The starting design is an 83-residue helical minibinder that lies against acyl carrier protein through its first and third helices. All structures and binding outcomes described here are computational predictions, and none comes from an assay.

Target sequence: MNKTIRDLLAKFGALPVAVDQIEDEADLYATGLSSFASVQLMLGIEEAFDIEFPDNLLNRKSFASIAAIERTVGMILDGRKVA

Starting binder sequence: SLPQLRRRLRRFLTKLQFLLNDFLDDSPAKQEIVRQVIAKFKRRVDAGEFDREGESLAEARGRVFGLASKEMQEEIAKWKASQ

Computed backbone of the complex, before any changes:
Amino acid sequence: MNKTIRDLLAKFGALPVAVDQIEDEADLYATGLSSFASVQLMLGIEEAFDIEFPDNLLNRKSFASIAAIERTVGMILDGRKVA
Amino acid sequence: SLPQLRRRLRRFLTKLQFLLNDFLDDSPAKQEIVRQVIAKFKRRVDAGEFDREGESLAEARGRVFGLASKEMQEEIAKWKASQ
């Protein structure tokens, strides 16, 4: 999961630092993640993990860090497997 | 099914509006531009302008977002030039 999210960040994030230098809890918006890049990242995450973000998780907090993305994706996958 | 695609695209556009408004700064002008473009694209979805057979939901979302984001960025650039 972590590697996949980092690969998506490298692809869509347009960040000024190498993704390898970004700590899991680092604030991605402070690192340089733009609004439009955030949407591209969200779409990439949905495709890579075959998920759809529910309304209550579609917010800045869910994309604030690599760790936040991991937690949010993990919650969605865990809930989705019963369907 | 094309009716299900339209419903999913409308839902996607609503989520996009929430994401962009939450991600964009407290700029009423930018938020209004986003709202107007989203409303326009919802009407275009309902009119069937994005209907395409054999396309996944992920592909349809990417196609619609590409067009919508281009229009938003163009309108934001016009607004900035008029400041």

On binder helix 1, Phe12, Leu16, Leu19 and Leu20 cover a hydrophobic surface that includes target Phe36, Val39, Leu43 and Leu58. At one end, binder Arg8 and Arg11 pair with target Glu52 and Asp55, and at the other, binder Asp22 and Phe23 meet target Arg60. Helix 3 brings binder Arg61 to target Glu46 and Glu52, lays Phe65 beside target Val39, and gathers Ser69, Met72 and Gln73 around target Phe36. Each step makes one or more substitutions in the best binder so far, called the parent, and is judged against it.

The F23Q substitution seems to do nothing to predicted binding. Binder Phe23 rests against target Tyr29, Ser35, Ser38, Asn59 and Arg60, and its backbone hydrogen-bonds to Ser35 and Arg60. Gln23 reaches only target Leu58 and Asn59. The contacts do not explain why this smaller footprint is tolerated, and the parent is kept.

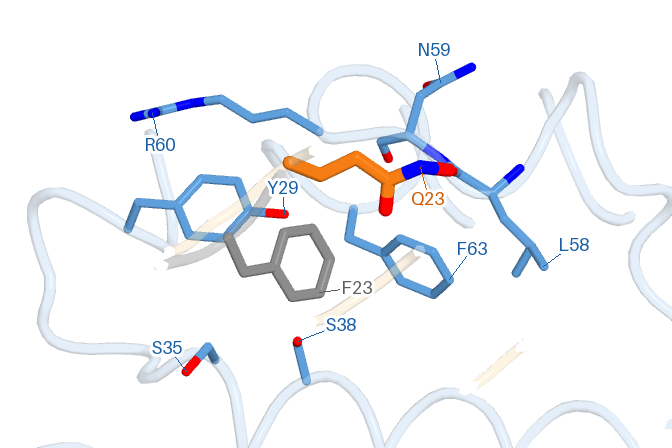
F23Q, with the old side chain in gray, the new one in orange and target residues, including Tyr29, Ser35, Leu58, Asn59 and Arg60, in blue. Each close-up shows one of several predicted models, with close polar atoms joined by dashes; the discussion ignores those that don't recur across predictions.

Predicted binding of the target after D22E remains comparable. Binder Asp22 leans on target Arg60, whereas the longer Glu22 only grazes Asn59 and Arg60. The charge is preserved, and the looser contact appears to cost little in this parent. Asp22 stays.

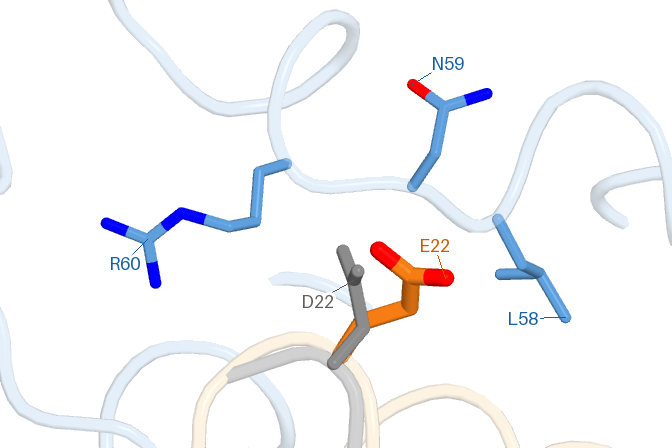
D22E beside target Leu58, Asn59 and Arg60.

No effect on affinity is expected from R8N. The salt bridge from binder Arg8 to target Glu52 disappears, and the short, neutral Asn8 finds no lasting partner. Binder Arg61 also loses its packing against target Leu43. The bridge appears dispensable, perhaps because Arg61 also pairs with Glu52. The substitution is not carried forward.

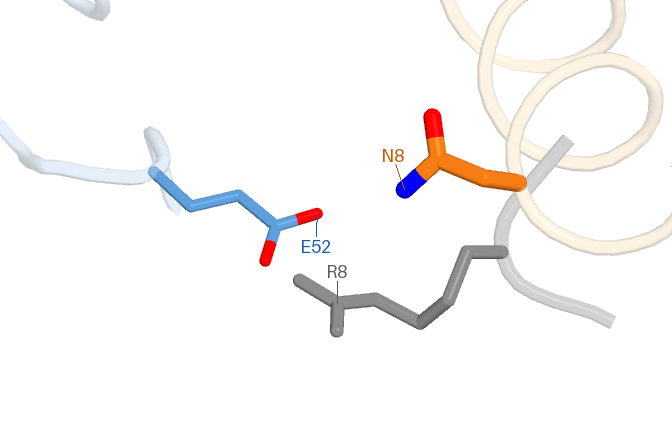
R8N beside target Glu52.

Together, K15Y and D22Y seem to hurt predicted binding. In the parent, binder Lys15 hydrogen-bonds to the backbone of target Phe53 and lies along Leu58, while binder Asp22 meets target Arg60. The variant cannot be placed reliably on the target, so its contacts are unknown. Bulky rings may fit poorly where charged side chains sat, but neither substitution can be blamed alone, and both are dropped.

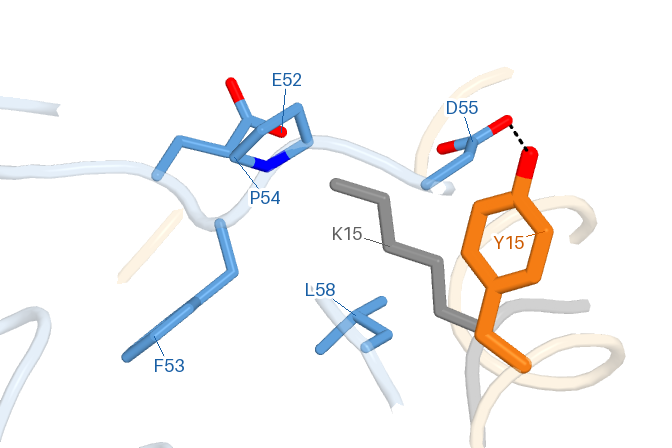
K15Y beside target Glu52, Phe53, Pro54, Asp55 and Leu58.

Modelled binding after F65N remains comparable. The ring of binder Phe65 spans target Val39, Gln40 and Leu43, whereas Asn65 touches only Leu43. Elsewhere, binder Asp22 gains contact with target Asn59. A small, neutral polar residue thus seems acceptable here in this background, and the parent is unchanged.

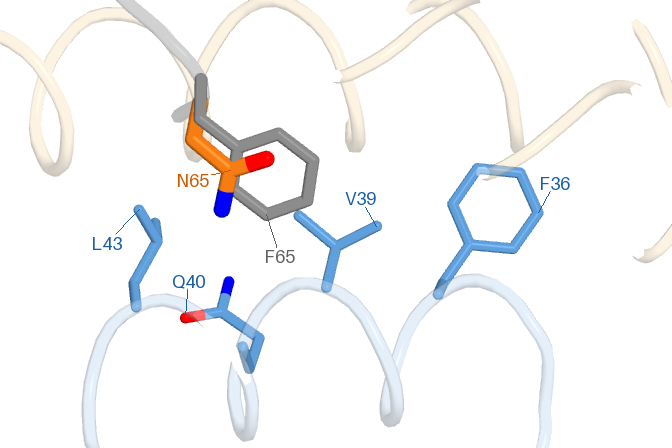
F65N beside target Phe36, Val39, Gln40 and Leu43.

The expected effect of L16V on affinity is beneficial. Binder residue 16 touches target Val39 both before and after, so the differences lie elsewhere. Binder Lys15 gains a salt bridge to target Glu46, and binder Phe18 comes to rest on target Asp55 and Leu58. Meanwhile, binder Phe23 loses its backbone hydrogen bond to target Ser35, and binder Phe65 leaves target Leu43. The shorter valine may let helix 1 settle differently and engage neighbouring residues. This variant becomes the parent.

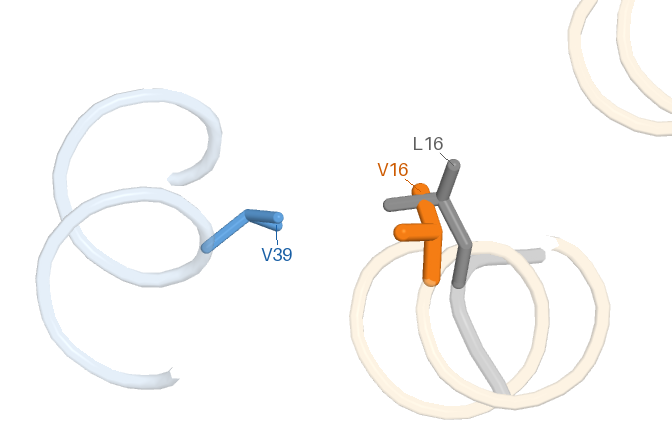
L16V beside target Val39.

The K15L and L20V pair seems to hurt predicted binding severely. In the parent, binder Lys15 pairs with target Glu46 and lies against Phe53 and Leu58, while binder Leu20 covers target Ser35, Phe36 and Val39. No dependable bound arrangement emerges for the variant. Leucine cannot form the salt bridge, and valine has less reach than the leucine it replaces, so either substitution could contribute. Neither is retained.

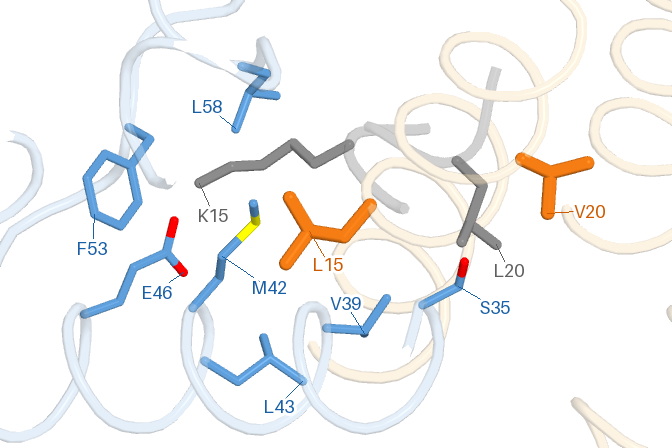
K15L and L20V with target residues including Ser35, Val39, Glu46, Phe53 and Leu58.

Computed binding after F65D and Q73A deteriorates sharply. Binder Phe65 and Gln73 both touch target Phe36 in the parent, and Phe65 also covers target Val39 and Gln40. The position of the variant on the target is uncertain. A carboxylate beside this largely nonpolar patch is plausibly costly to desolvate, and alanine offers Phe36 less surface, but the step does not separate these effects. The parent stands.

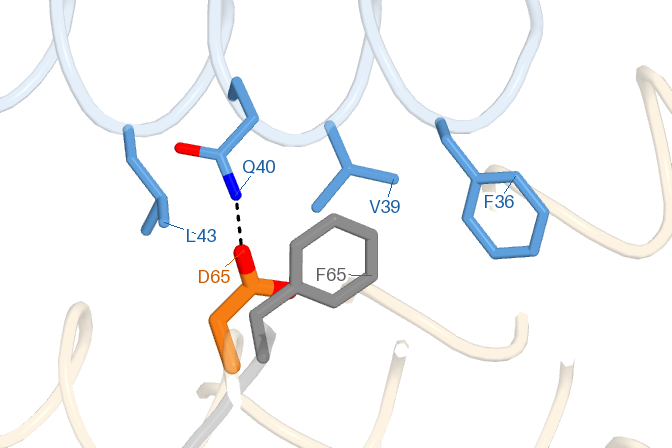
F65D beside target Phe36, Val39, Gln40 and Leu43.

The predicted effect of D22G with F23W on affinity is detrimental. Binder Asp22 touches target Asn59 and hydrogen-bonds to the backbone of Arg60, whereas Gly22 makes no stable contact. Binder Trp23 keeps target Ser35, Ser38 and Arg60 and trades Tyr29 for Asn59 and Phe63. Although binder Leu19 gains target Leu58, salt bridges are lost from binder Arg8 and Arg11 to target Glu52 and from binder Lys15 to target Glu46. This suggests that a change at one end of helix 1 can disturb pairing at the other. Both substitutions are discarded.

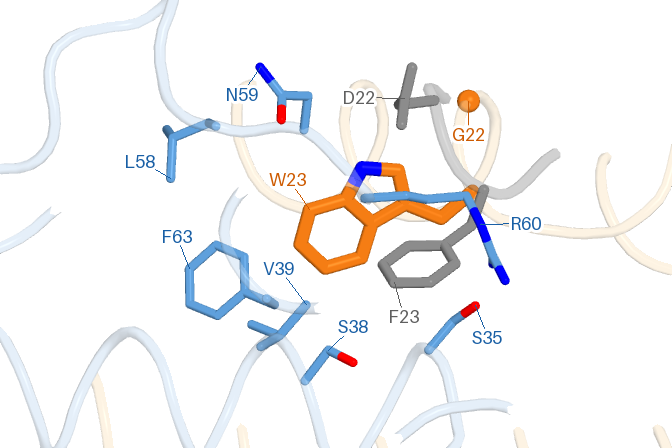
D22G and F23W with target residues including Ser35, Ser38, Asn59, Arg60 and Phe63.

The combination of L19W and R61M seems to hurt modelled binding. Binder Leu19 sits among target Val39, Met42, Asn59 and Phe63. Trp19 hydrogen-bonds to target Ser38 and reaches Leu58, but leaves Val39 and Met42. Binder Met61 still touches target Leu43 but cannot keep the salt bridge to Glu46. Binder Val16 and Phe18 also lose their packing on the target. Crowding by the indole, the missing charge, or both may be responsible, and the parent is kept.

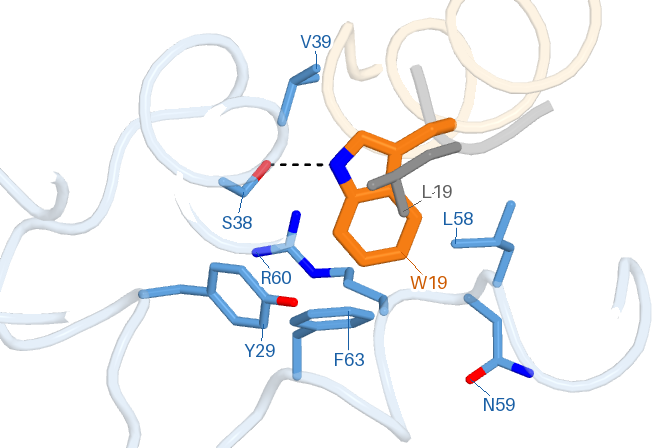
L19W with target residues including Ser38, Val39, Leu58, Asn59 and Phe63.

Predicted binding after F65N, now made in the Val16 parent, deteriorates. Here binder Phe65 covers target Phe36, Val39 and Gln40, while Asn65 only brushes Val39 and Gln40. Binder Leu19 also loses target Met42. Unlike in the starting background, the asparagine does not settle on target Leu43, which may be why the same substitution now carries a cost. Phe65 remains in the parent.

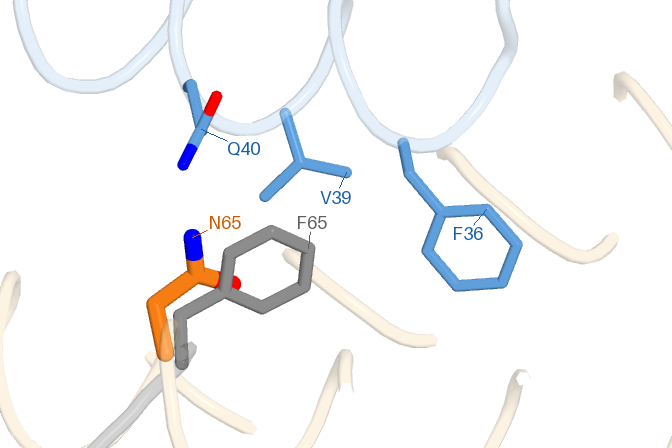
F65N beside target Phe36, Val39 and Gln40.

The expected effect of L19V on affinity is detrimental. Binder Val19 keeps target Val39 and picks up Leu58, but no longer reaches Met42, Asn59 or Phe63. Other contacts shift both ways: binder Phe18 loses target Asp55, binder Phe23 exchanges target Tyr29 for Asn59 and regains its hydrogen bond to Ser35, and binder Phe65 returns to target Leu43. Valine is probably too short to fill this site, and Leu19 stays.

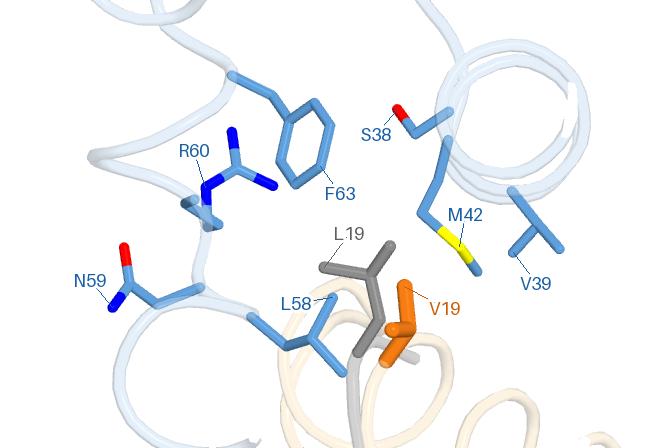
L19V with target residues including Val39, Met42, Leu58, Asn59 and Phe63.

The M72D substitution seems to hurt predicted binding greatly. Binder Met72 lies against target Phe36, and with Asp72 the complex can no longer be modelled with confidence. A flexible, nonpolar methionine suits an aromatic ring far better than a short, charged aspartate does. Because the substitution is made alone, it points to position 72 as sensitive, plausibly through its cover of Phe36. It is rejected.

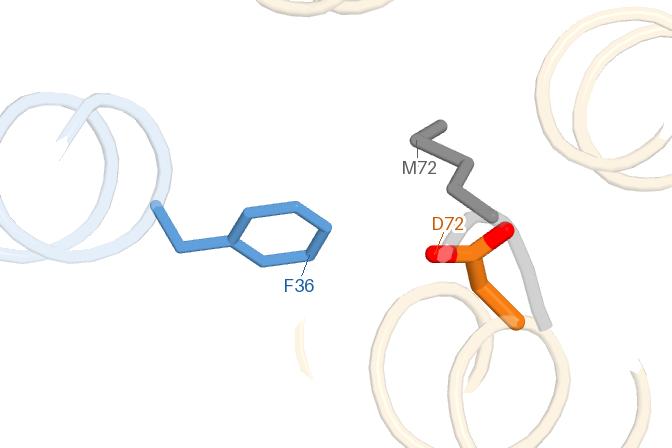
M72D beside target Phe36.

Computed binding after D22E, repeated in the Val16 parent, deteriorates. Binder Glu22 retains contact with target Asn59 but lacks the hydrogen bond that Asp22 makes to the backbone of target Arg60. Binder Phe18 loses target Asp55, binder Leu19 trades target Asn59 for Leu58, and binder Lys15 gains a hydrogen bond to the backbone of target Phe53. The extra methylene probably misplaces the carboxylate. In the starting design Asp22 has no such bond to lose, which may explain the earlier tolerance. Asp22 is kept.

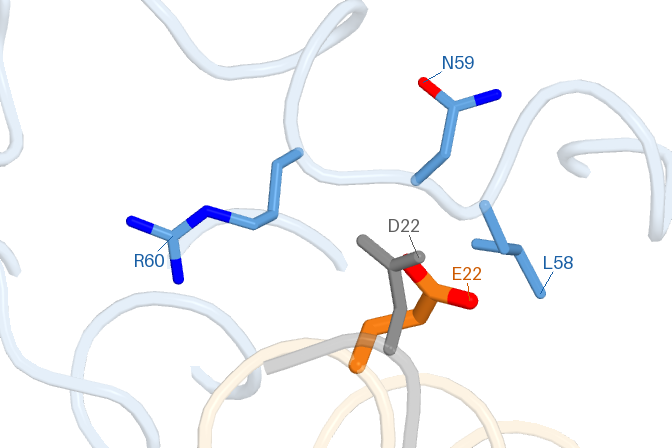
D22E with target Leu58, Asn59 and Arg60.

The predicted effect of F12M on affinity is strongly beneficial. Binder Phe12 touches target Met42 and Leu43, and Met12 touches only Leu43. Around it, binder Lys15 gains a salt bridge to target Glu52, binder Leu19 gains target Leu58, and binder Arg61 switches from packing against target Leu43 to hydrogen-bonding with its backbone. Binder Arg8 loses its bridge to target Glu52, and binder Ser69 leaves target Phe36. A flexible chain in place of a rigid ring may let both helices seat better, although the contacts do not account for the size of the gain. This variant becomes the parent.

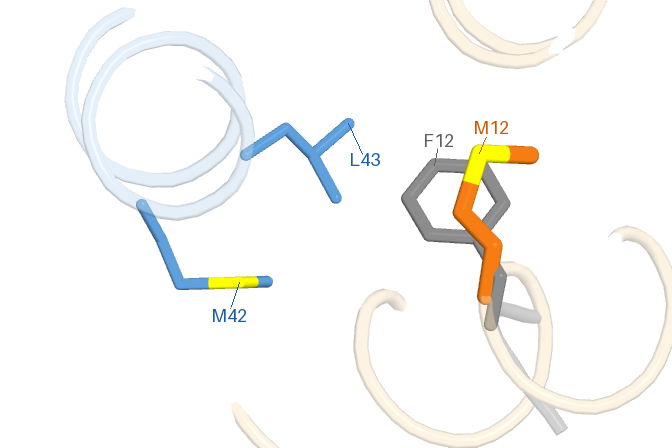
F12M beside target Met42 and Leu43.

Made together, F18I and F65N seem to help predicted binding. Binder Ile18 rests on target Asp55 and Leu58, as Phe18 does in the parent. Binder Asn65 gives up target Val39 and Gln40 but holds Leu43, as in the earlier step where it is tolerated, and binder Ser69 regains target Phe36. Neither substitution is tested alone in this parent, so the gain belongs to the pair. Both are carried forward.

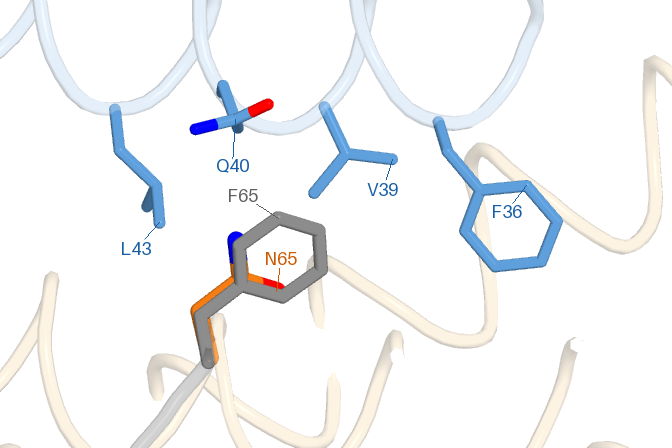
F65N with target Phe36, Val39, Gln40 and Leu43.

The best design overall carries F12M, L16V, F18I and F65N. It is predicted to bind far better than the starting design, and its interface is modelled with confidence.

Final binder sequence: SLPQLRRRLRRMLTKVQILLNDFLDDSPAKQEIVRQVIAKFKRRVDAGEFDREGESLAEARGRVNGLASKEMQEEIAKWKASQ

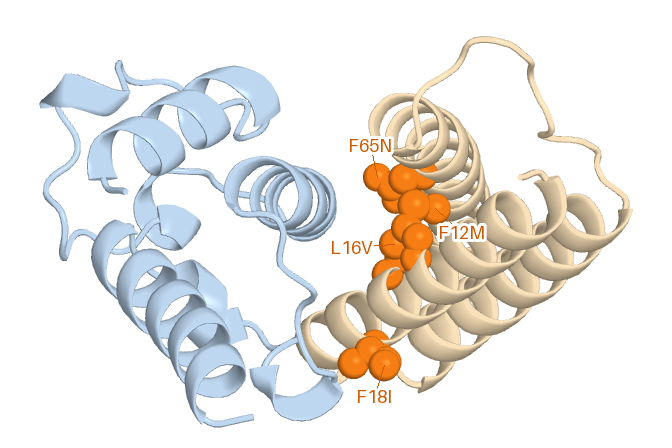
The final complex, with the target in pale blue, the binder in pale orange and the side chains that differ from the start as orange spheres.

Against this target, the predictions favor a binder whose first helix presents moderately sized nonpolar side chains. Met12 meets target Leu43, Val16 meets target Val39, Ile18 meets target Leu58, and Leu20 covers target Phe36 and Val39. Size matters in both directions: methionine outperforms phenylalanine at position 12 and valine outperforms leucine at 16, whereas position 19 favors leucine, which reaches target Phe63, over valine. On helix 3, the predictions favor Met72 against target Phe36, flanked by binder Ser69 and Gln73. Binder position 65 depends on its background, accepting asparagine in the variants where it touches target Leu43.

Around this core, the favored designs complement the target's charges. Binder Arg11, Lys15 and Arg61 face the acidic stretch of target Glu46, Glu47, Glu52 and Asp55, while binder Asp22 and Asp25 pair with target Arg60. Aspartate is preferred to glutamate at position 22 once it bonds to the target backbone. Binder Arg8 and Phe23 tolerate neutral polar replacements, at least in the starting design. The clearest thing to avoid is aspartate at position 72, beside target Phe36. The predictions also disfavor variants that replace binder Lys15 or Arg61, shorten Leu20 or Gln73, or carry aspartate at 65, glycine or tyrosine at 22, or tryptophan at 19 or 23, although each of these is seen only alongside a second substitution.